User: The target is ATP synthase subunit delta from Candidatus Glassbacteria, possibly one domain of it, and the binder is a 64-residue minibinder. What is this protein, and what does the site offer?
Target sequence: MNISSVSKEYAKALFLLGKLTGKLEEIEAELNSFNELVEGQRPLKNFLLMPQLSAESKVEVLKKALSGRVSPEFMKFLLVLTEKRREAQLAGICASYREEMNRFYKRLEVRIESAVELTGEEKEGLRAGLSKHLNLNVLMHASIDTRLIGGLVCHIGDTVYDGSIRRRIQRLANLMLKAKI
Starting binder sequence: PSPREVVERLRREKAEVAREFDEIMSSRRKEVSDPERYLRLAVLFIRYLFLLRRALEAEAAAEQ

Predicted complex (target, then binder):
């Protein structure tokens, strides 16, 4: 997912507010919960994205619906987002806020794909090795992709580290050619 | 507040939403424009979504 510079600006501002108020986790939970409602409830998404509805009308609806039901900080964020017509950026803002949280807590999310399920010992060994090497708290998300020919693929941010067996097969093939059988 | 007090407050809020919904629907003969009716229903729908989420969270907390 490409995160726009606008989304990053809003997320950084919201993150700074969370730091100053001591509400980083509360605001994260509210942001994630609201985004999940928007993505899961088509009438809510349609309301937020309706271009024919004035920003003022949307603001009044949000105030009436959510006043006293979300933190004052998150309410202010929603109202500014709506006044500036940036409702479509909500998912990108969630992703960018999570990046700010990870940076702040020195966490690194790593996604591992393997041909067969990794054992708990293998997962912990990889997690611990990466954590020590990178000096970060690695959060591992493992999944199975039976299309892989042995080995594993490791995703860190946008970077892919392919440890599949394909390159090992090519190395073996070269050795066989050298032997001229 | 206790889990029981939270549940009872949510029931009252749900009842208030239901009454306001009935009032909006019965006002079809009043001079309430379709855009205004839509905005009033949007408020109620969003409140309902939040009540439902809080009820699910309260149930999860009570089961721990």
């Amino acid at each position: 997912m490409n995160i726009s510079s606008v989304s990053k600006e809003y997320a950084k501002a919201l993150f700074l507010l969370g730091k100053l108020t001591g509400k980083l986790e509360e605001i994260e939970a509210e942001l994630n919960s609201f985004n999940e409602l928007v993505e899961g409830q088509r009438p809510l998404k349609n309301f937020l994205l309706m271009p024919q509805l004035s920003a003022e009308s949307k603001v009044e609806v949000l105030k009436k619906a959510l006043s006293g039901r979300v933190s004052p900080e998150f309410m202010k964020f929603l109202l500014v987002l709506t006044e500036k017509r940036r409702e479509a950026q909500l998912a990108g803002i969630c992703a960018s806020y999570r990046e700010e949280m990870n940076r702040f807590y020195k966490r690194l999310e790593v996604r591992i794909e393997s041909a067969v399920e990794l054992t708990g010992e293998e997962k912990e060994g990889l997690r611990a090795g990466l954590s020590k090497h990178l000096n970060l708290n690695v959060l591992m998300h493992a999944s199975i992709d039976t299309r892989l020919i042995g080995g594993l693929v490791c995703h860190i941010g946008d970077t892919v580290y392919d440890g599949s067996i394909r390159r090992r097969i090519q190395r073996l093939a070269n050795l066989m050619l050298k032997a001229k059988i | 507040p206790s889990p029981r007090e939270v549940v009872e407050r949510l029931r009252r809020e749900k009842a208030e939403v239901a009454r306001e919904f009935d009032e909006i629907m019965s006002s079809r003969r009043k001079e309430v424009s379709d855009p205004e009716r839509y905005l009033r229903l949007a408020v109620l729908f969003i409140r309902y979504l939040f009540l439902l989420r809080r009820a699910l969270e309260a149930e999860a907390a009570a089961e721990q």

Expert: Subunit delta belongs to the stalk that helps hold the two halves of ATP synthase together. The site is mostly helical and largely greasy: the target's F34, L37, L44, F47, V61, A65 and L66 form much of it, with P43 and M50 alongside. Polar and charged groups sit among them, notably S33, E36, Q41, K64 and R69. The binder's helix 2 supplies the starting contacts, from Y38 to R53. Everything said here about structure or outcome is computed, from modelled complexes judged at their interface, and nothing has been measured.

User: Start with Y38 on helix 2. Does Y38→W raise, lower or preserve binding to the target?

Expert: It is predicted to lower it, so the parent sequence keeps Y38. In the parent, the binder's Y38 lies against the target's F47 and M50. With W38 the model finds no reliable placement for the complex, so there are no new contacts to read. Tryptophan is also aromatic but bulkier, and its size may be the problem.

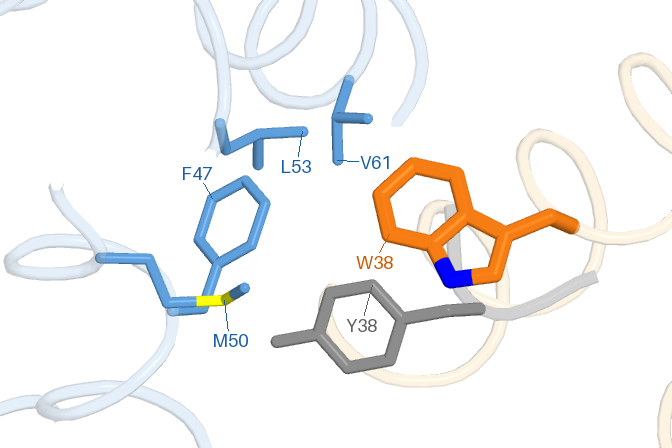
Close-up of Y38→W, with the old side chain gray, the new one orange and the target's F47, M50, L53 and V61 blue. In every panel, a dashed line is a polar contact in that particular model; the description keeps to bonds found in a majority of the models.

User: A colleague thinks the A42→M variant binds more poorly than the parent sequence. Is that true?

Expert: No, the prediction is stronger binding, and M42 joins the parent sequence. A42, on helix 2, touches only the target's F47. M42 keeps that contact and adds V61. The longer hydrophobic side chain probably covers more of this greasy surface. The gain comes despite two contacts lost nearby: the binder's R47 with A65, and its L49 with L44.

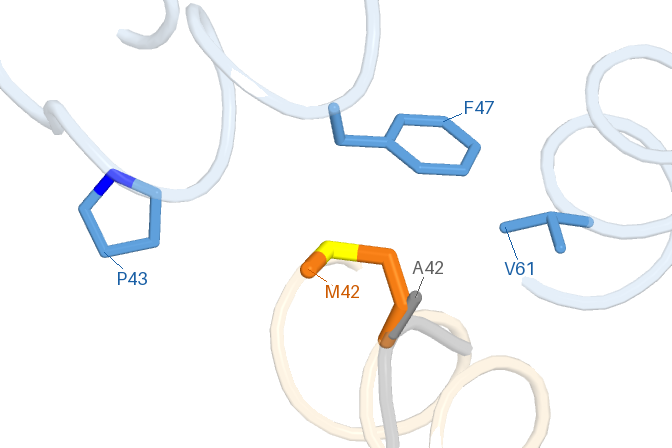
Close-up of A42→M, with the target's P43, F47 and V61.

User: How does the double substitution M42→F/R47→Y alter the interaction between binder and target?

Expert: The interaction is expected to be greatly diminished, and the parent sequence stands. There, M42 covers the target's F47 and V61, while the side chain of R47 hydrogen-bonds to the backbone of K64 and lies along R69, despite the like charge. The variant has no dependable pose, so the fate of those contacts is unknown. Tyrosine lacks arginine's charge and long, flexible chain, which may matter, but the pair doesn't show which substitution does the damage.

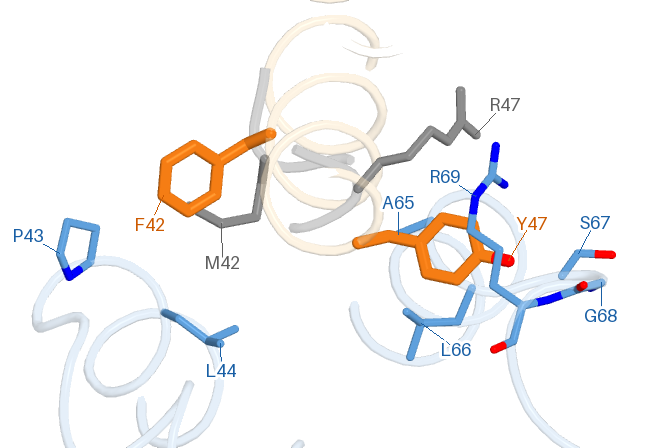
Close-up of M42→F/R47→Y, the variant laid onto the earlier design's pose, with the target's P43, L44, A65, L66, S67, G68 and R69.

User: Does Y38→R/R53→V give the target a stronger partner than the parent sequence?

Expert: No, a much weaker one by prediction, so neither substitution is kept. In the parent, the binder's Y38 rests on the target's F47, and R53, near the end of helix 2, touches S33 and forms a salt bridge with E36. The variant's complex can't be placed with confidence. Valine has no charge to offer E36, and arginine brings charge to a spot facing phenylalanine; either could contribute, and the two can't be separated here.

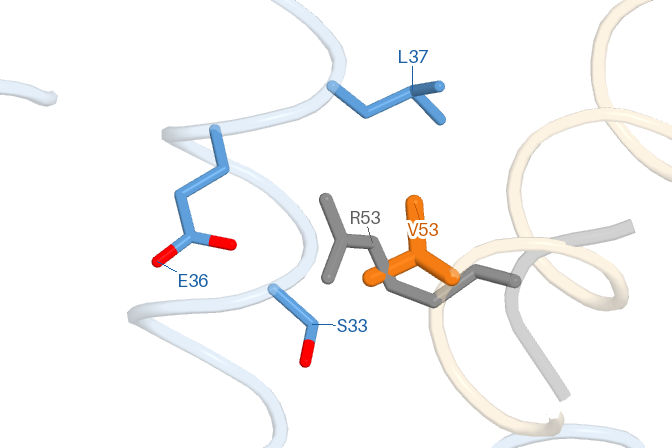
Close-up of R53→V, with the target's S33, E36 and L37.

User: What about F45→Y, also on helix 2: does it raise, lower or preserve binding?

Expert: It is predicted to raise it, and Y45 enters the parent sequence beside M42. F45 sits against the target's P43. Y45 holds that contact and adds a hydrogen bond to Q41, a likely benefit of its hydroxyl group. Elsewhere the binder's K14, F21 and V32 pick up Q41, P43 and M50 respectively, while R53 loses S33 and E36. On balance the model still favors the change.

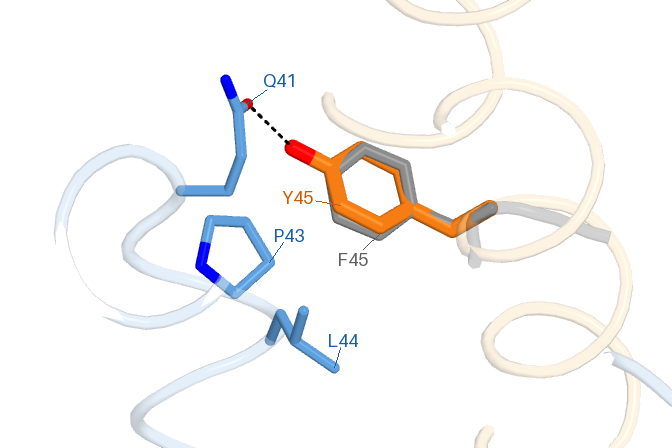
Close-up of F45→Y, with the target's Q41, P43 and L44.

User: My colleague expects the V32→Y variant to bind more poorly than the parent sequence. Is that right?

Expert: Your colleague agrees with the prediction: binding is weaker, and V32 stays. V32, in the loop before helix 2, touches the target's M50, whereas Y32 makes no lasting contact with the target. Tyrosine is larger and more polar, which may suit this spot less well. The contacts explain the result only partly, because R53 regains both S33 and its salt bridge with E36.

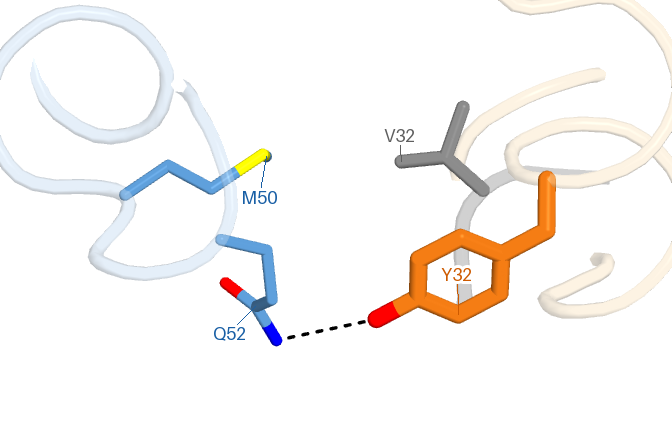
Close-up of V32→Y, with the target's M50 and Q52.

User: How does Y45→W alter the interaction?

Expert: It is predicted to be greatly diminished, so Y45 remains in the parent sequence. W45 still reaches the target's Q41 and P43, and it adds L44, but the hydrogen bond between Y45 and Q41 is gone. That loss, along with tryptophan's extra bulk, is a plausible cause. The contacts alone don't account for so large a drop, since R53 also recovers S33 and E36.

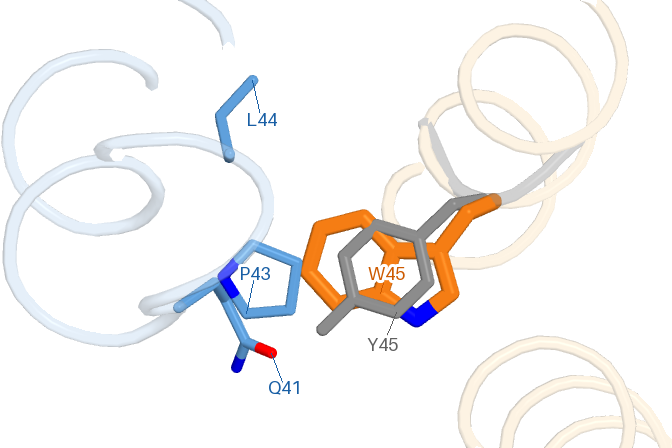
Close-up of Y45→W, with the target's Q41, P43 and L44.

User: Does V43→T/L49→F make a stronger partner for the target?

Expert: No, a weaker one is predicted, and both positions stay as they are. The binder's V43 touches the target's V61, K64 and A65; T43 keeps the last two and drops V61. L49 touches L37, Q41 and L44; F49 drops L44. Threonine's added polarity may fit poorly beside V61, though the share owed to each substitution is unknown. K14, F21 and V32 also lose their contacts, while R53 regains its salt bridge with E36.

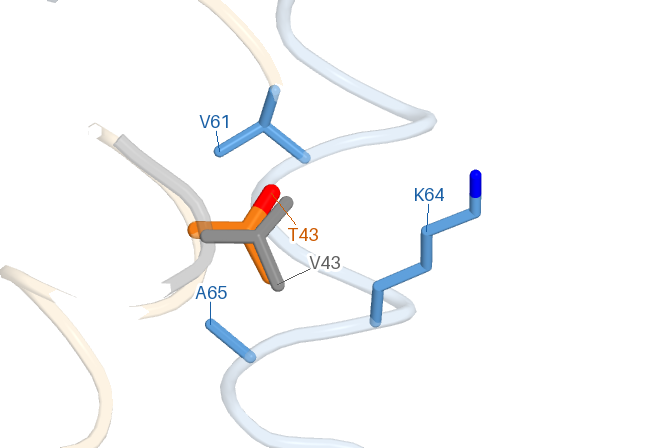
Close-up of V43→T, with the target's V61, K64 and A65.

User: Moving to helix 1, does A18→D/F21→Y raise, lower or preserve binding?

Expert: It is predicted to raise it, and the parent sequence now carries D18 and Y21 as well as M42 and Y45. Position 18 has no steady contact with the target before or after, and residue 21 touches the target's P43 either way. The shifts lie elsewhere: I46 gains F47, and R53 gains E36 and L37, while K14 loses Q41, V32 loses M50 and M42 loses P43. The contacts don't show why the balance is favorable, or which substitution is responsible.

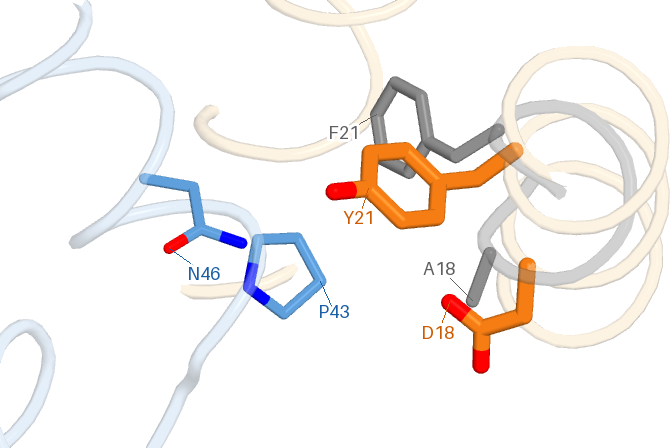
Close-up of F21→Y/A18→D, with the target's P43 and N46.

User: Is it true that F50→I leaves the binder holding the target more poorly than the parent sequence does?

Expert: No, predicted binding is comparable, and the parent sequence keeps F50. On helix 2, F50 covers the target's F34, L37, L66 and V70. I50 holds only L66 from that set and adds R69, while the neighboring L49 gains L37. Isoleucine is smaller but still hydrophobic, which may be enough here.

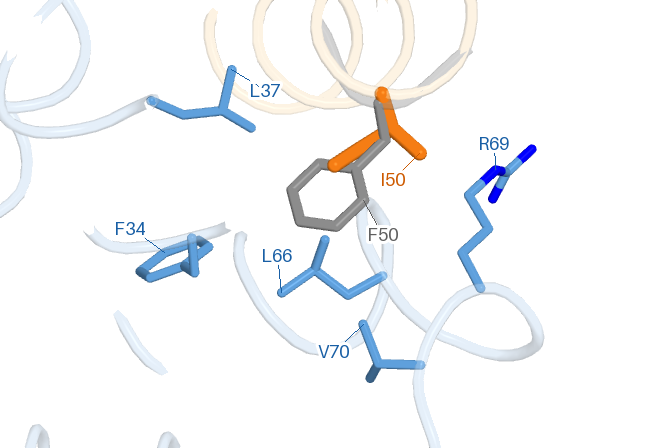
Close-up of F50→I, with the target's F34, L37, L66, R69 and V70.

User: How does K14→L/L39→H alter the interaction?

Expert: It is expected to be greatly diminished, and the parent sequence is unchanged. K14, on helix 1, has no steady contact with the target in this parent. L39, on helix 2, is buried against the target's L53, S57 and V61. The variant yields no trustworthy pose. Histidine is more polar than leucine and probably suits that mostly greasy pocket badly, but K14→L can't be cleared, because the two were changed together.

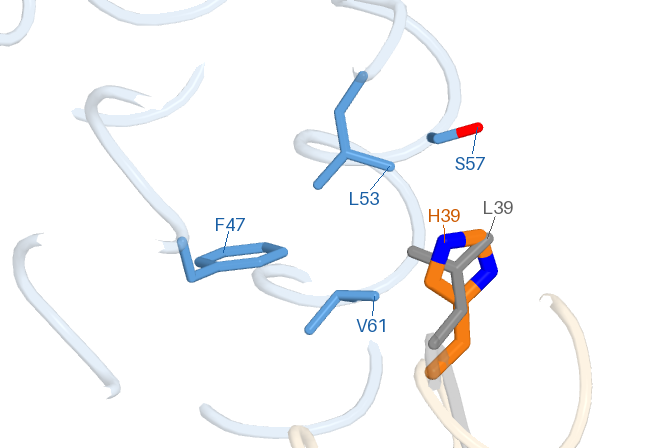
Close-up of L39→H, with the target's F47, L53, S57 and V61.

User: Does L51→K give the target a stronger partner?

Expert: No, an equivalent one is predicted, and L51 is retained. L51 only grazes the target's R69. K51 puts a second positive charge near it, which should be mildly unfavorable. Small gains may offset that: V32 meets M50, R47 meets A65 and F50 meets R69.

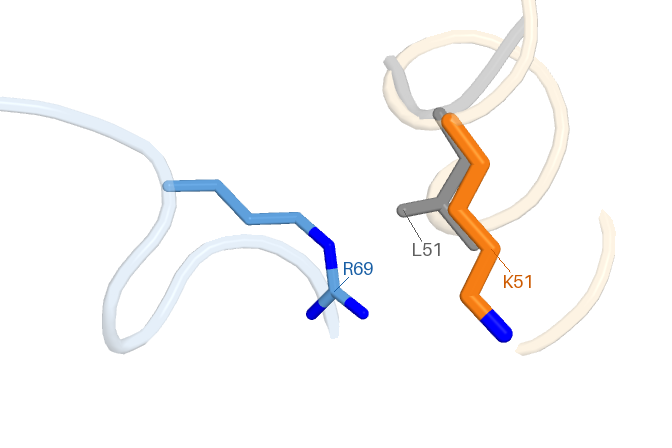
Close-up of L51→K, with the target's R69.

User: And K30→S, in the loop: does it raise, lower or preserve binding?

Expert: It is predicted to preserve it, and K30 stays in the parent sequence. Neither the lysine nor the serine has a steady contact with the target, so a neutral result is unsurprising.

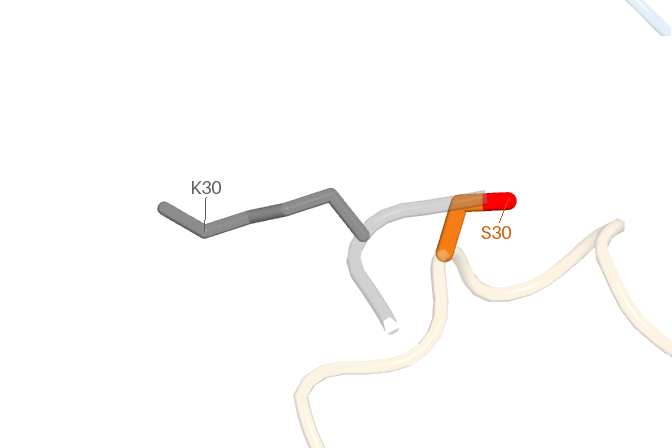
Close-up of K30→S, where no target residue is close enough to be drawn.

User: Back at position 38, my colleague thinks Y38→T binds more poorly than the parent sequence. Do the predictions agree?

Expert: They do, and by a large margin, so Y38 stays. Y38 covers the target's F47 and M50, and with T38 the model can't settle on a pose. Threonine is small and has no aromatic ring, so it probably leaves much of that surface uncovered. W38 is also predicted to be worse, which suggests that tyrosine's size suits the spot.

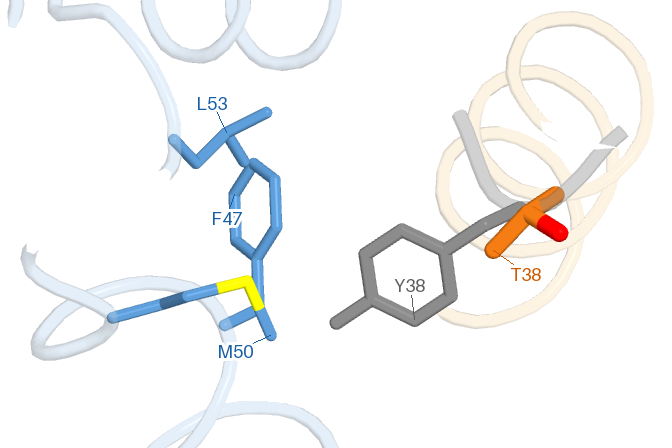
Close-up of Y38→T, with the target's F47, M50 and L53.

User: How does Y21→H, on helix 1, alter the interaction?

Expert: It is predicted to be greatly diminished, and Y21 stays. Y21 rests on the target's P43, while H21 has no steady contact with the target. Histidine's smaller, more polar ring may be a poorer match for proline. Other contacts move both ways: L39 loses S57 and I46 loses F47, while M42 gains V61, R47 gains A65 and L49 gains L37.

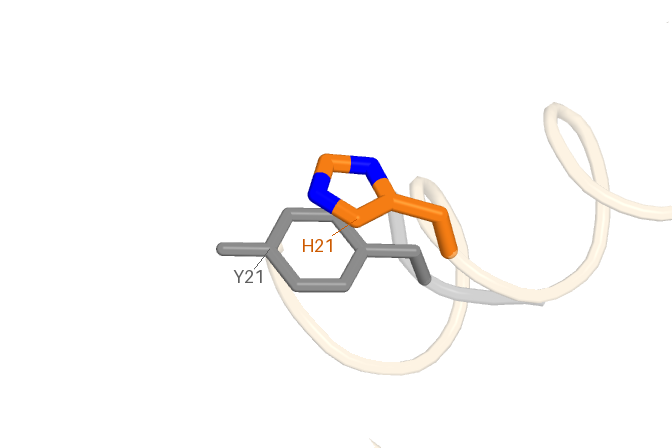
Close-up of Y21→H, the old binder laid onto the new pose, where no target residue is close enough to be drawn.

User: Does Y45→F/F50→I make a stronger partner?

Expert: No, a much weaker one is predicted, and the parent sequence keeps both residues. Y45 gives the hydrogen bond to the target's Q41 and touches P43; F50 covers F34, L37, L66 and V70. The variant has no dependable pose. F50→I alone is predicted to be neutral in this same parent, so suspicion falls on the lost hydroxyl at 45, or on the two changes combined.

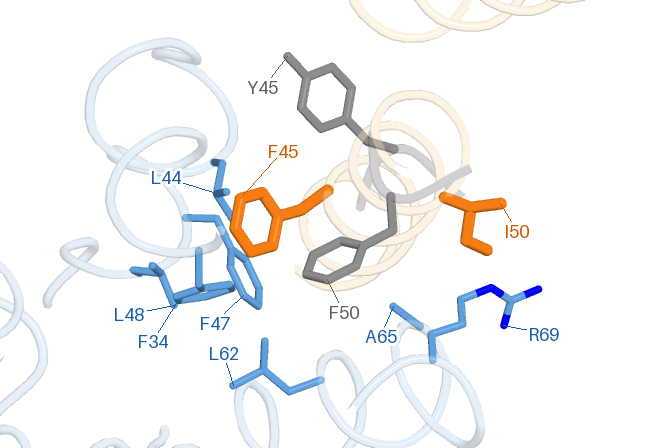
Close-up of Y45→F/F50→I, the variant laid onto the earlier design's pose, with the target's F34, L44, F47, L48, L62, A65 and R69.

User: Does Y45→R/R53→A raise, lower or preserve binding?

Expert: It is predicted to lower it greatly, so the parent sequence stands. Y45 bonds to the target's Q41 and touches P43, while R53 hydrogen-bonds to S33, pairs with E36 and touches L37. No reliable pose emerges for the variant. Alanine can't replace arginine's charge opposite E36, and arginine at 45 gives up an aromatic ring; the pair leaves their shares unresolved.

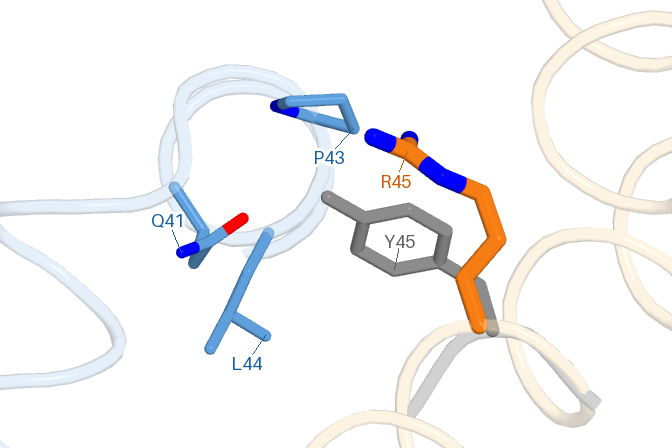
Close-up of Y45→R, the variant laid onto the earlier design's pose, with the target's Q41, P43 and L44.

User: Which sequence is the overall best, and how does it compare with the start?

Expert: It is the parent sequence carrying D18, Y21, M42 and Y45, predicted to bind far better than the starting design, with a confidently modelled interface.
Best binder sequence: PSPREVVERLRREKAEVDREYDEIMSSRRKEVSDPERYLRLMVLYIRYLFLLRRALEAEAAAEQ

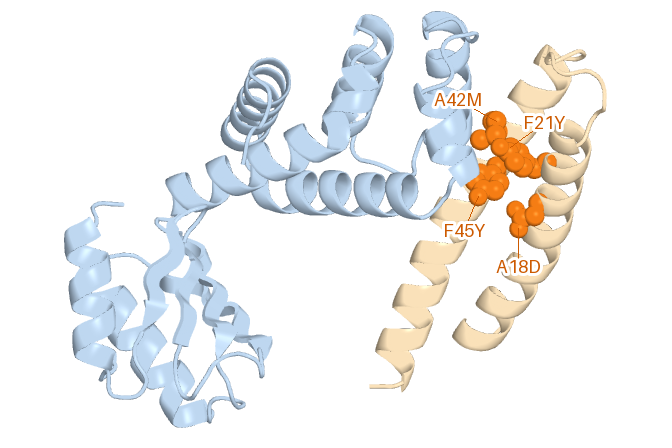
The whole final complex, target pale blue and binder pale orange, with the side chains that differ from the start shown as orange spheres.

User: So what does this target want from a binder?

Expert: The predictions favor a mostly hydrophobic helix 2 with a few well-placed polar groups. Position 45 is the clearest case: tyrosine, which touches P43 and bonds to Q41, is preferred to phenylalanine and tryptophan. Position 38 wants tyrosine against F47 and M50; tryptophan and threonine both do worse. At 42, methionine covers F47 better than alanine does.

L39, V43, I46 and L49 fill the greasy center around L44, F47, V61 and A65. Polar replacements at 39 and 43 appear only in losing pairs, so keeping those positions hydrophobic is sensible but not proven. Position 50 also looks hydrophobic, yet it tolerates isoleucine in place of phenylalanine. R53 suits S33 and E36, and R47 reaches the backbone of K64; the evidence for keeping both arginines is likewise tied to paired changes.

On helix 1, an aromatic residue at 21 suits P43, and histidine there is best avoided. Whether Y21 improves on F21 is unsettled, because D18 arrived with it. Positions 30 and 51 look permissive, at least to the one substitution tried at each. The main things to avoid are polar or undersized side chains facing the greasy surface, and extra bulk at 38 or 45.